The target was the ribosome maturation factor RimM from Gammaproteobacteria.

Target sequence: MVADEILVGKISSVFGIKGWVKVFSYTQPREQIFNYTPWFLAKKDGGLKSIQVLDSRKQGKSLVARLEGIETRQQAEALIGAQIKIQRSQLPPLEPGEYYWHDLIGLKVEDLSHRSLGRIAEMMETGANDVMIVRDEGREMLIPWIRDQVVKKVDLAAGKVQVDWDPEY

Starting nanobody, numbered sequentially along the chain: QVQLQESGGGLVQAGGSLRLSCAASGNSSRPFYWGWYRQAPGKEREFVAGIYGPFPQYADSVKGRFTISRDNAKNTVYLQMNSLKPEDTAVYYCAAIDFRGRPLYWGQGTQVTVSS

The predicted pose of the binder on its target:
């Protein structure tokens, strides 16, 4: 049960004098982070503090939130730099064959002969299928995430993905 | 840097056909991905068709009517548009990613107008 927690943002600064904080979101869209309540704020020692988001909004180009128990600027300042995590159970359920990018990063990529092509380092969008960037010893390869045609098997438990892809394509 | 030039747009009657082309030039490499996107007035740009290597992908709205293909020797992608409908009226944009490339490179667009 490794990685039951998912990093979705951080507290970037304070906003005002009543304990509001500015939030840097890693979600798409950025505002989606406010739909995952409660948040778990990561302490420097690796502990997590559960905290409810009591209110939130866009403020110009910034995202701001009011947090449970944080009522003064001094209290908000103590949270600057804290990572915002959620539990996996807080994510919406996915349709069969769908995967969160968080679950795909780091998987070993093998061809049909079980030869390693490297590991998924990044995912990117094209508006069509997603594309995995597979890295092996400084080399990068782009492989489209096309289920059944290219991606043949996804085994999250074994940490592997099997693909039918020709680097010459 | 990749430069993309679309061609083949124009006015056509409903039920008719057009073939769009997009050629890559400049310091281009063979693109990993080619895509066609379209934007009607007052609407957001939407995906139409794309191709990764030999694998085409289509938006549901054009499946069975449009065909994407590529010619690597000419560094060109095509969009064959059949059974055109007035709702296909839009500016069509070509886009590409090379094997090392970010961002998605865009053409300037070509107008397709489908009349009744």

All structures and binding outcomes described here came from computational prediction rather than measurement.

## Design 1: L104M

L104M was predicted to improve binding over the starting nanobody. In CDR3, Leu104 had made no steady contact with RimM, whereas methionine packed against the target's loop residue Thr126. The longer, more flexible side chain probably reached a surface that leucine could not. Although the binder's Gln57 lost contact with the target's Ile146, this design became the current lead.

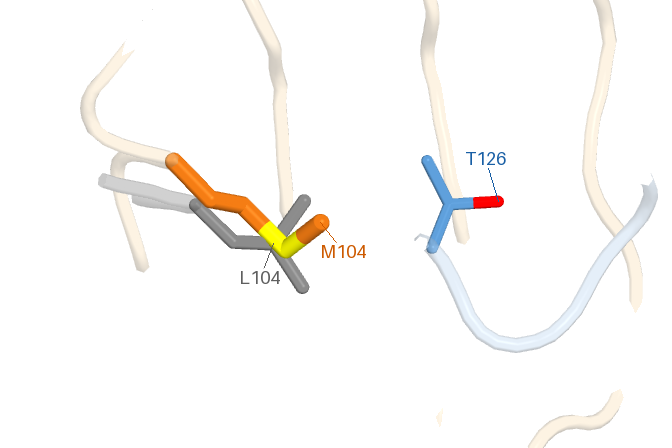
L104M beside the target's Thr126, with the old side chain in gray, the new one in orange and target residues in blue. Each close-up shows one of several predicted models, with close polar atoms joined by dashes; the text goes by what most predictions agree on, which may be fewer bonds.

## Design 2: G53V

For G53V, the predicted binding verdict was unfavorable. Gly53 in CDR2 had only grazed the target's Trp165 and Tyr169, and valine packed against Tyr169. Other contacts formed nearby, but the binder's Arg30 lost its hydrogen bond to the backbone of the target's Glu168. This mixed picture did not clearly explain the loss, and the change was set aside.

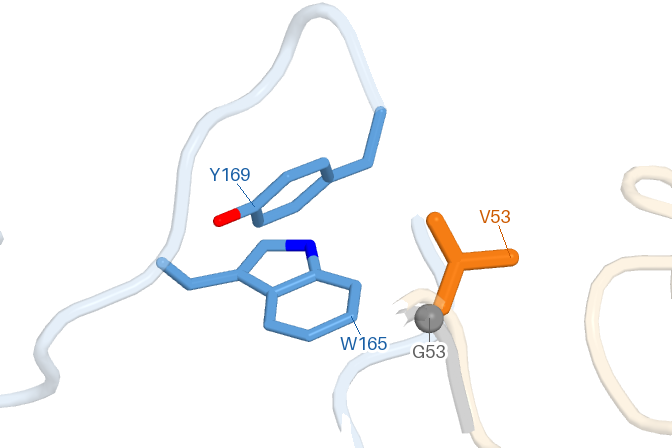
G53V with the target's Trp165 and Tyr169.

## Design 3: Y33T, G53N and F55Y

The computed outcome for Y33T, G53N and F55Y, relative to the current lead, was a large loss. Tyr33 in CDR1 had rested on the target's Thr126 and Ala128, while Phe55, near Gly53 in CDR2, had covered the target's Ile146, Gln149, Val150, Trp165 and Tyr169. Shrinking one ring and adding polar groups near a largely hydrophobic surface may both have hurt. The design could not be placed reliably on RimM, however, so its contacts were unknown, and it was dropped.

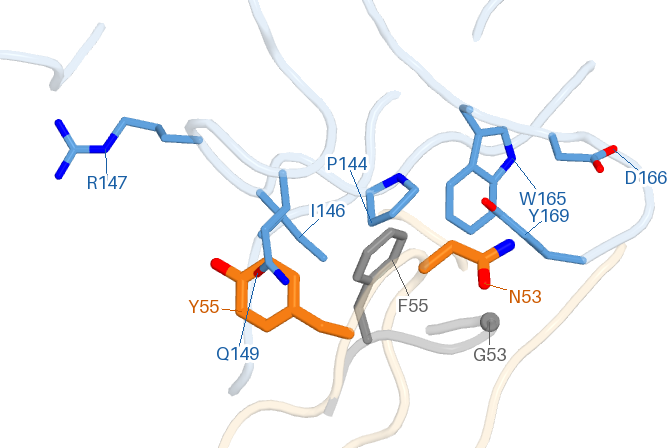
F55Y and G53N laid onto the earlier design's pose, near the target's Ile146, Gln149, Trp165 and Tyr169.

## Design 4: Y52F, P54K and F55I

With Y52F, P54K and F55I in CDR2, the nanobody was expected to bind more tightly than the current lead. Phe52 gave up tyrosine's hydrogen bonds to the target's Thr126 and Asn129 but packed against both, and still met Ala128, Val131, Pro144 and Ile146. The ring therefore seemed to matter more than its hydroxyl. Lys54 lay against the target's Tyr169 as proline had, and the smaller Ile55 retained only the target's Ile146 and Gln149. No single change could be credited, and all three were carried forward.

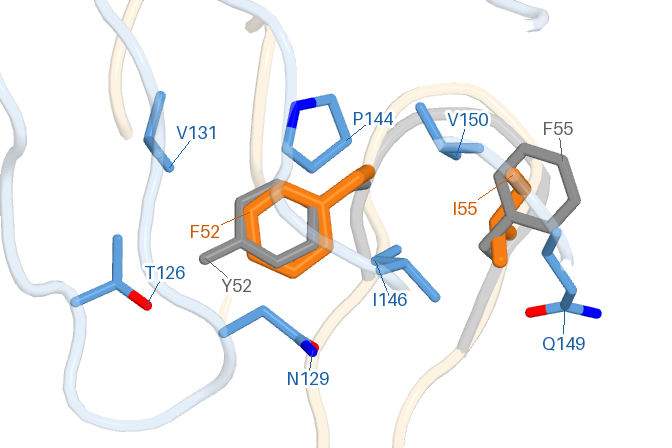
Y52F and F55I among the target's Thr126, Asn129, Val131, Pro144, Ile146 and Gln149.

## Design 5: F32V

The F32V change in CDR1 sharply decreased predicted affinity. Phe32 had sat in a hydrophobic patch formed by the target's Val131, Leu142, Ile143, Pro144 and Trp165, whereas valine merely brushed Trp165. The binder's Phe52 also moved toward that tryptophan and away from the target's Ala128 and Asn129. Valine was probably too small to fill the patch, and Phe32 was kept.

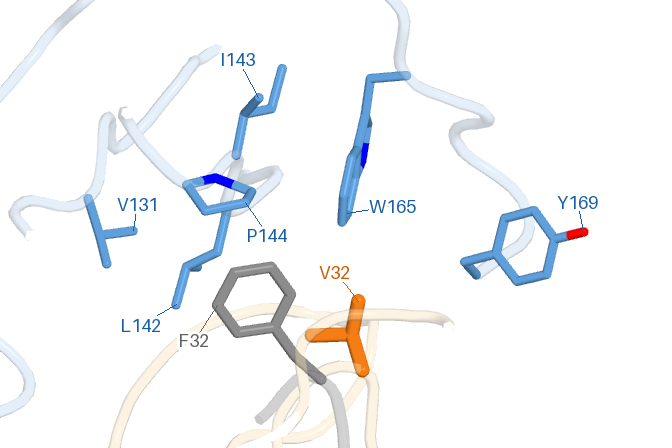
F32V facing the target's Val131, Leu142, Ile143, Pro144 and Trp165.

## Design 6: F52A

F52A greatly impaired modelled binding. The phenylalanine had stretched from the target's Thr126, Ala128 and Asn129 across to Val131, Pro144 and Ile146, but alanine reached only Pro144. Because this change was made alone, it offered direct evidence that the ring's broad packing supported the predicted interface. Phe52 stayed.

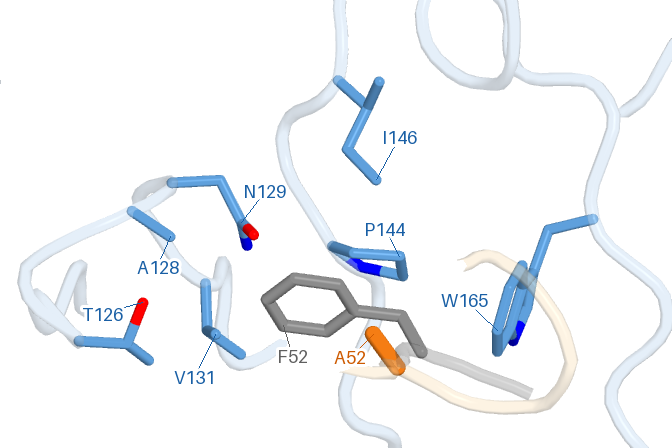
F52A with the target's Thr126, Asn129, Val131, Pro144 and Ile146.

## Design 7: D98S

For D98S, the predicted verdict was neutral. Aspartate and serine at this CDR3 position each made only glancing contact with the target's Leu142, so the negative charge apparently mattered little. The current lead kept Asp98.

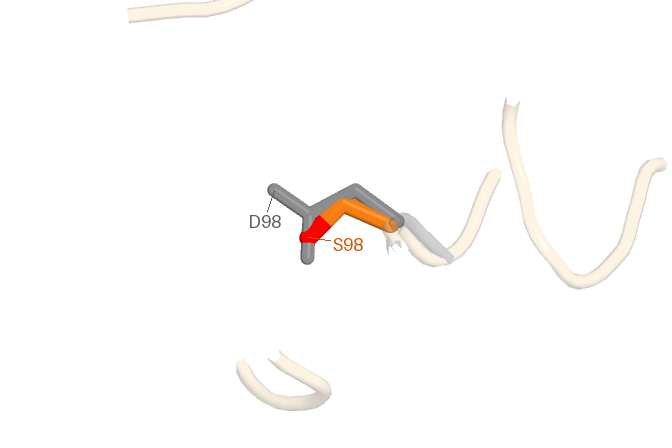
D98S, with no target residue close enough to be drawn.

## Design 8: R30Q, F32P and I97V

Against the current lead, R30Q, F32P and I97V together produced a large computed loss. Arg30 in CDR1 had packed against the target's Tyr169 and hydrogen-bonded to its backbone, and Ile97 in CDR3 had rested on the target's Met124. No dependable binding arrangement emerged for the new design, which was discarded. Given the result with F32V, removing Phe32 from its hydrophobic patch was a likely cause, although the other changes may have contributed.

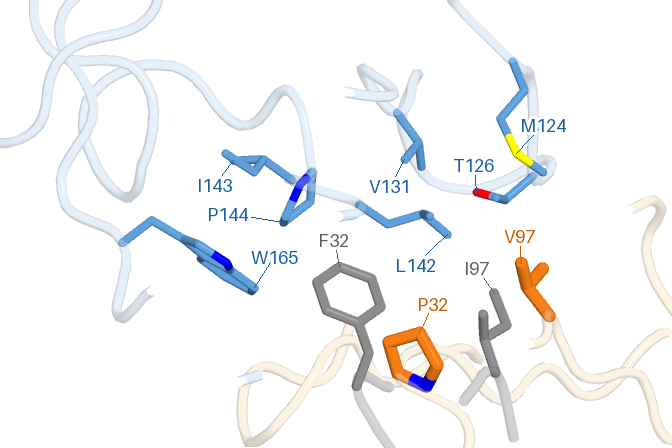
F32P and I97V near the target's Met124, Val131, Leu142, Pro144 and Trp165.

## Design 9: G53V, F99A and P103Q

The nanobody carrying G53V, F99A and P103Q was expected to bind more strongly than the current lead. Val53 now packed against the target's Trp165 and Tyr169, which glycine had scarcely reached. In CDR3, position 99 remained at the fringe of the target's Leu142, and position 103 made no steady contact before or after.

Since G53V alone had been unfavorable in design 2, valine was not beneficial in every setting. The intervening CDR2 changes may have accommodated it, or the CDR3 changes may have acted indirectly. This design became the current lead.

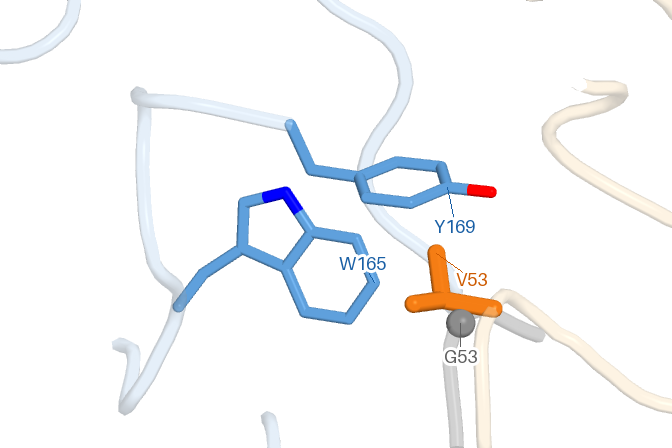
G53V beside the target's Trp165 and Tyr169.

## Design 10: F52W, R102I and M104L

Together, F52W, R102I and M104L greatly reduced predicted affinity. Arg102 in CDR3 had formed salt bridges with the target's Glu122 and Glu140 and packed on Ile133, despite the like charge of the target's Arg135 nearby. Isoleucine offered only packing against the target's Met124 and Ile133. Trp52 kept most of phenylalanine's contacts and hydrogen-bonded to the target's Asn129, while Leu104 still touched the target's Thr126. The lost salt bridges were a plausible cause, as was crowding by tryptophan, and none of the changes was kept.

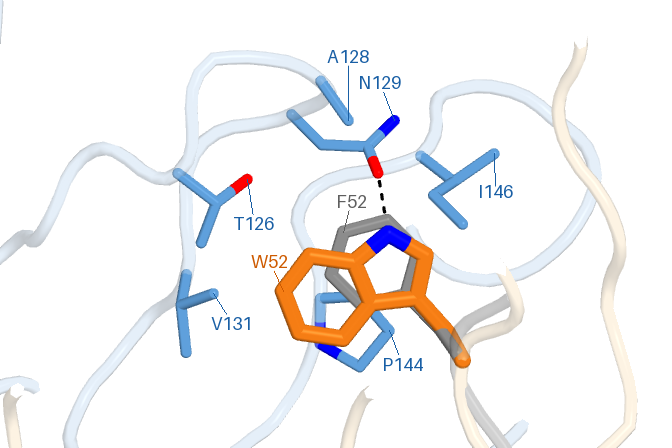
F52W among the target's Thr126, Asn129, Val131, Pro144 and Ile146.

## Design 11: Y33I, I97L and R102L

Y33I, I97L and R102L were predicted to impair binding severely. Ile33 and Leu97 preserved their predecessors' contacts with the target's Thr126 and Met124, respectively, but Leu102 exchanged the salt bridges for packing on the target's Leu142. The binder's Phe52 and framework residues Tyr37 and Phe47 also lost packing at the target's Thr126 and Gly127. The result again suggested that position 102 benefited from positive charge, without isolating that effect. The current lead stood.

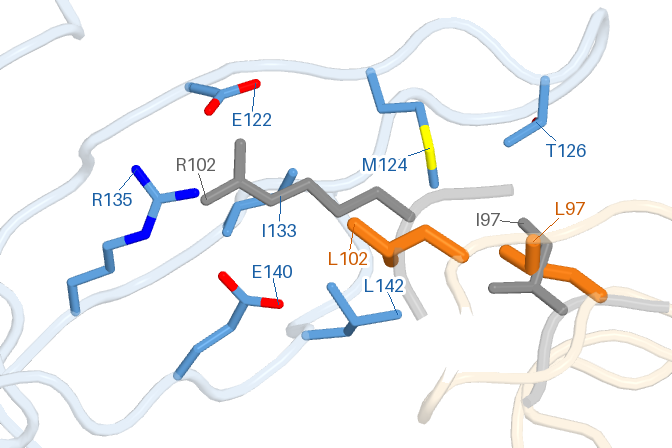
R102L and I97L near the target's Glu122, Met124, Ile133, Glu140 and Leu142.

## Design 12: R30I, F52I and I97Y

For R30I, F52I and I97Y, the predicted verdict was strongly unfavorable. Ile30 lost arginine's contact with the target's Tyr169, and Ile52 reached only the target's Val131 and Pro144. Tyr97 spread over the target's Met124, Ile133 and Leu142 and hydrogen-bonded to Glu140. The nanobody shifted, however, and its Phe32 left the target's Val131, Pro144 and Trp165. The added CDR3 contacts apparently could not offset poorer packing at positions 32 and 52, and the design was dropped.

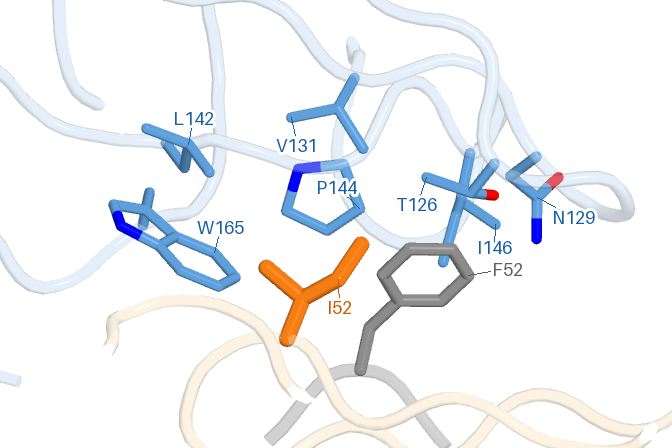
F52I with the target's Thr126, Asn129, Val131, Pro144 and Ile146.

## Design 13: F32I

The computed outcome for F32I was a large loss relative to the current lead. Isoleucine gave up phenylalanine's packing in the hydrophobic patch and only skimmed the target's Leu142 and Tyr169. Much as with F32V, the binder's Phe52 drifted toward the target's Trp165 and away from the loop around Ala128. Hydrophobicity alone thus seemed insufficient at position 32, and phenylalanine was retained.

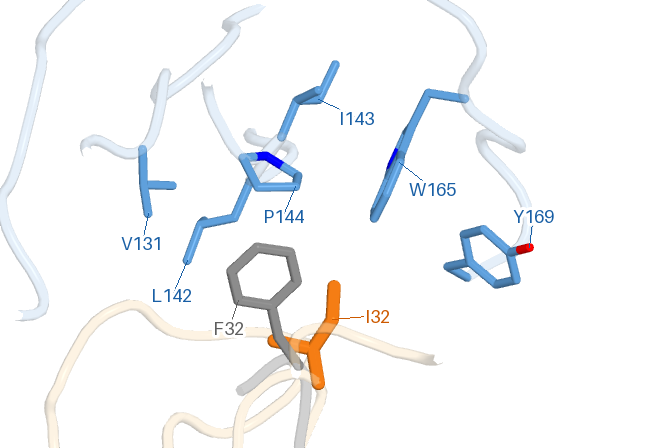
F32I facing the target's Val131, Leu142, Pro144, Trp165 and Tyr169.

## Design 14: P31I, F32W and V53Q

With P31I, F32W and V53Q, the nanobody was expected to bind about as well as the current lead. Trp32 preserved all of phenylalanine's contacts and added a hydrogen bond to the backbone of the target's Leu142, although the binder's Phe52 lost the target's Thr126 and Val131. Gln53 packed against the target's Trp165 and Tyr169 as valine had, and neither residue at position 31 engaged RimM steadily. A larger aromatic side chain appeared to fit position 32, but the current lead was not replaced.

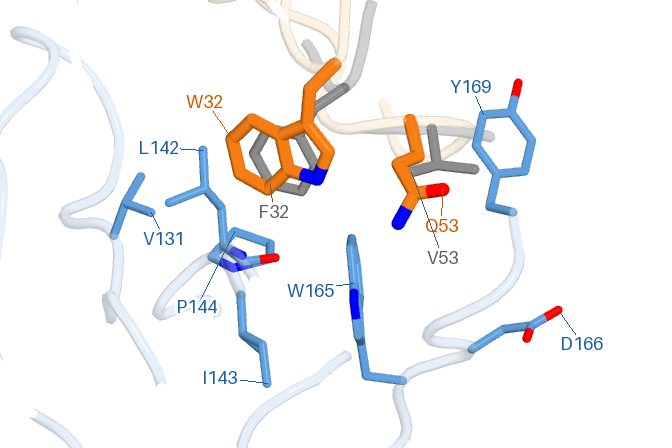
F32W and V53Q near the target's Val131, Leu142, Pro144, Trp165 and Tyr169.

## Design 15: F32L, Q57N and G101K

The combination of F32L, Q57N and G101K decreased predicted affinity. Leu32 packed against the target's Leu142, Trp165 and Tyr169 but missed Val131, Ile143 and Pro144. In CDR2, Asn57 traded glutamine's packing on the target's Asn129 and Ile146 for contact with Ala128 and a hydrogen bond to Asn129. Lys101 in CDR3, like glycine, hardly met the target. The binder's Ala99 and Arg100 gained hydrogen bonds to the target's backbone, which may have partly compensated for an incompletely filled patch. The changes were not adopted.

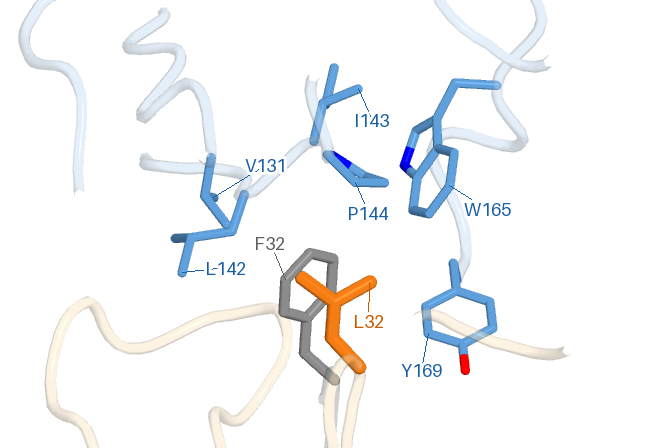
F32L facing the target's Val131, Leu142, Pro144, Trp165 and Tyr169.

## The final design and the target's preferences

Design 9 was the best overall, carrying Y52F, G53V, P54K, F55I, F99A, P103Q and L104M. It was predicted to bind far better than the starting nanobody, with moderate confidence in the modelled interface.

Final sequence: QVQLQESGGGLVQAGGSLRLSCAASGNSSRPFYWGWYRQAPGKEREFVAGIFVKIPQYADSVKGRFTISRDNAKNTVYLQMNSLKPEDTAVYYCAAIDARGRQMYWGQGTQVTVSS

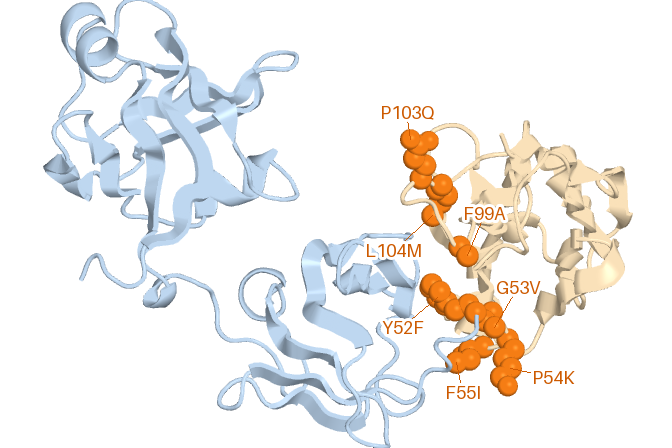
The final complex, with the target in pale blue, the binder in pale orange and side chains that differ from the start as orange spheres.

The predictions favored an interface carried by aromatic side chains at binder positions 32 and 52. Position 32 suited phenylalanine, or tryptophan in one combination, against the target's Val131, Leu142, Ile143, Pro144 and Trp165. Position 52 suited phenylalanine or tyrosine, spanning from the target's Thr126 loop to Pro144 and Ile146. Every design with a smaller, nonaromatic residue at either position fared worse, even when that residue was hydrophobic.

Around this core, the predictions favored methionine at binder position 104 against the target's Thr126. They also supported keeping the binder's Arg102 near the target's Glu122 and Glu140 and avoiding hydrophobic replacements there, although these were tested only alongside other changes. Binder position 53 accepted valine or glutamine against the target's Trp165 and Tyr169, depending on the surrounding sequence, while peripheral positions such as 31, 98, 99 and 103 appeared tolerant. New contacts at the edges were not predicted to make up for lost aromatic packing at the center.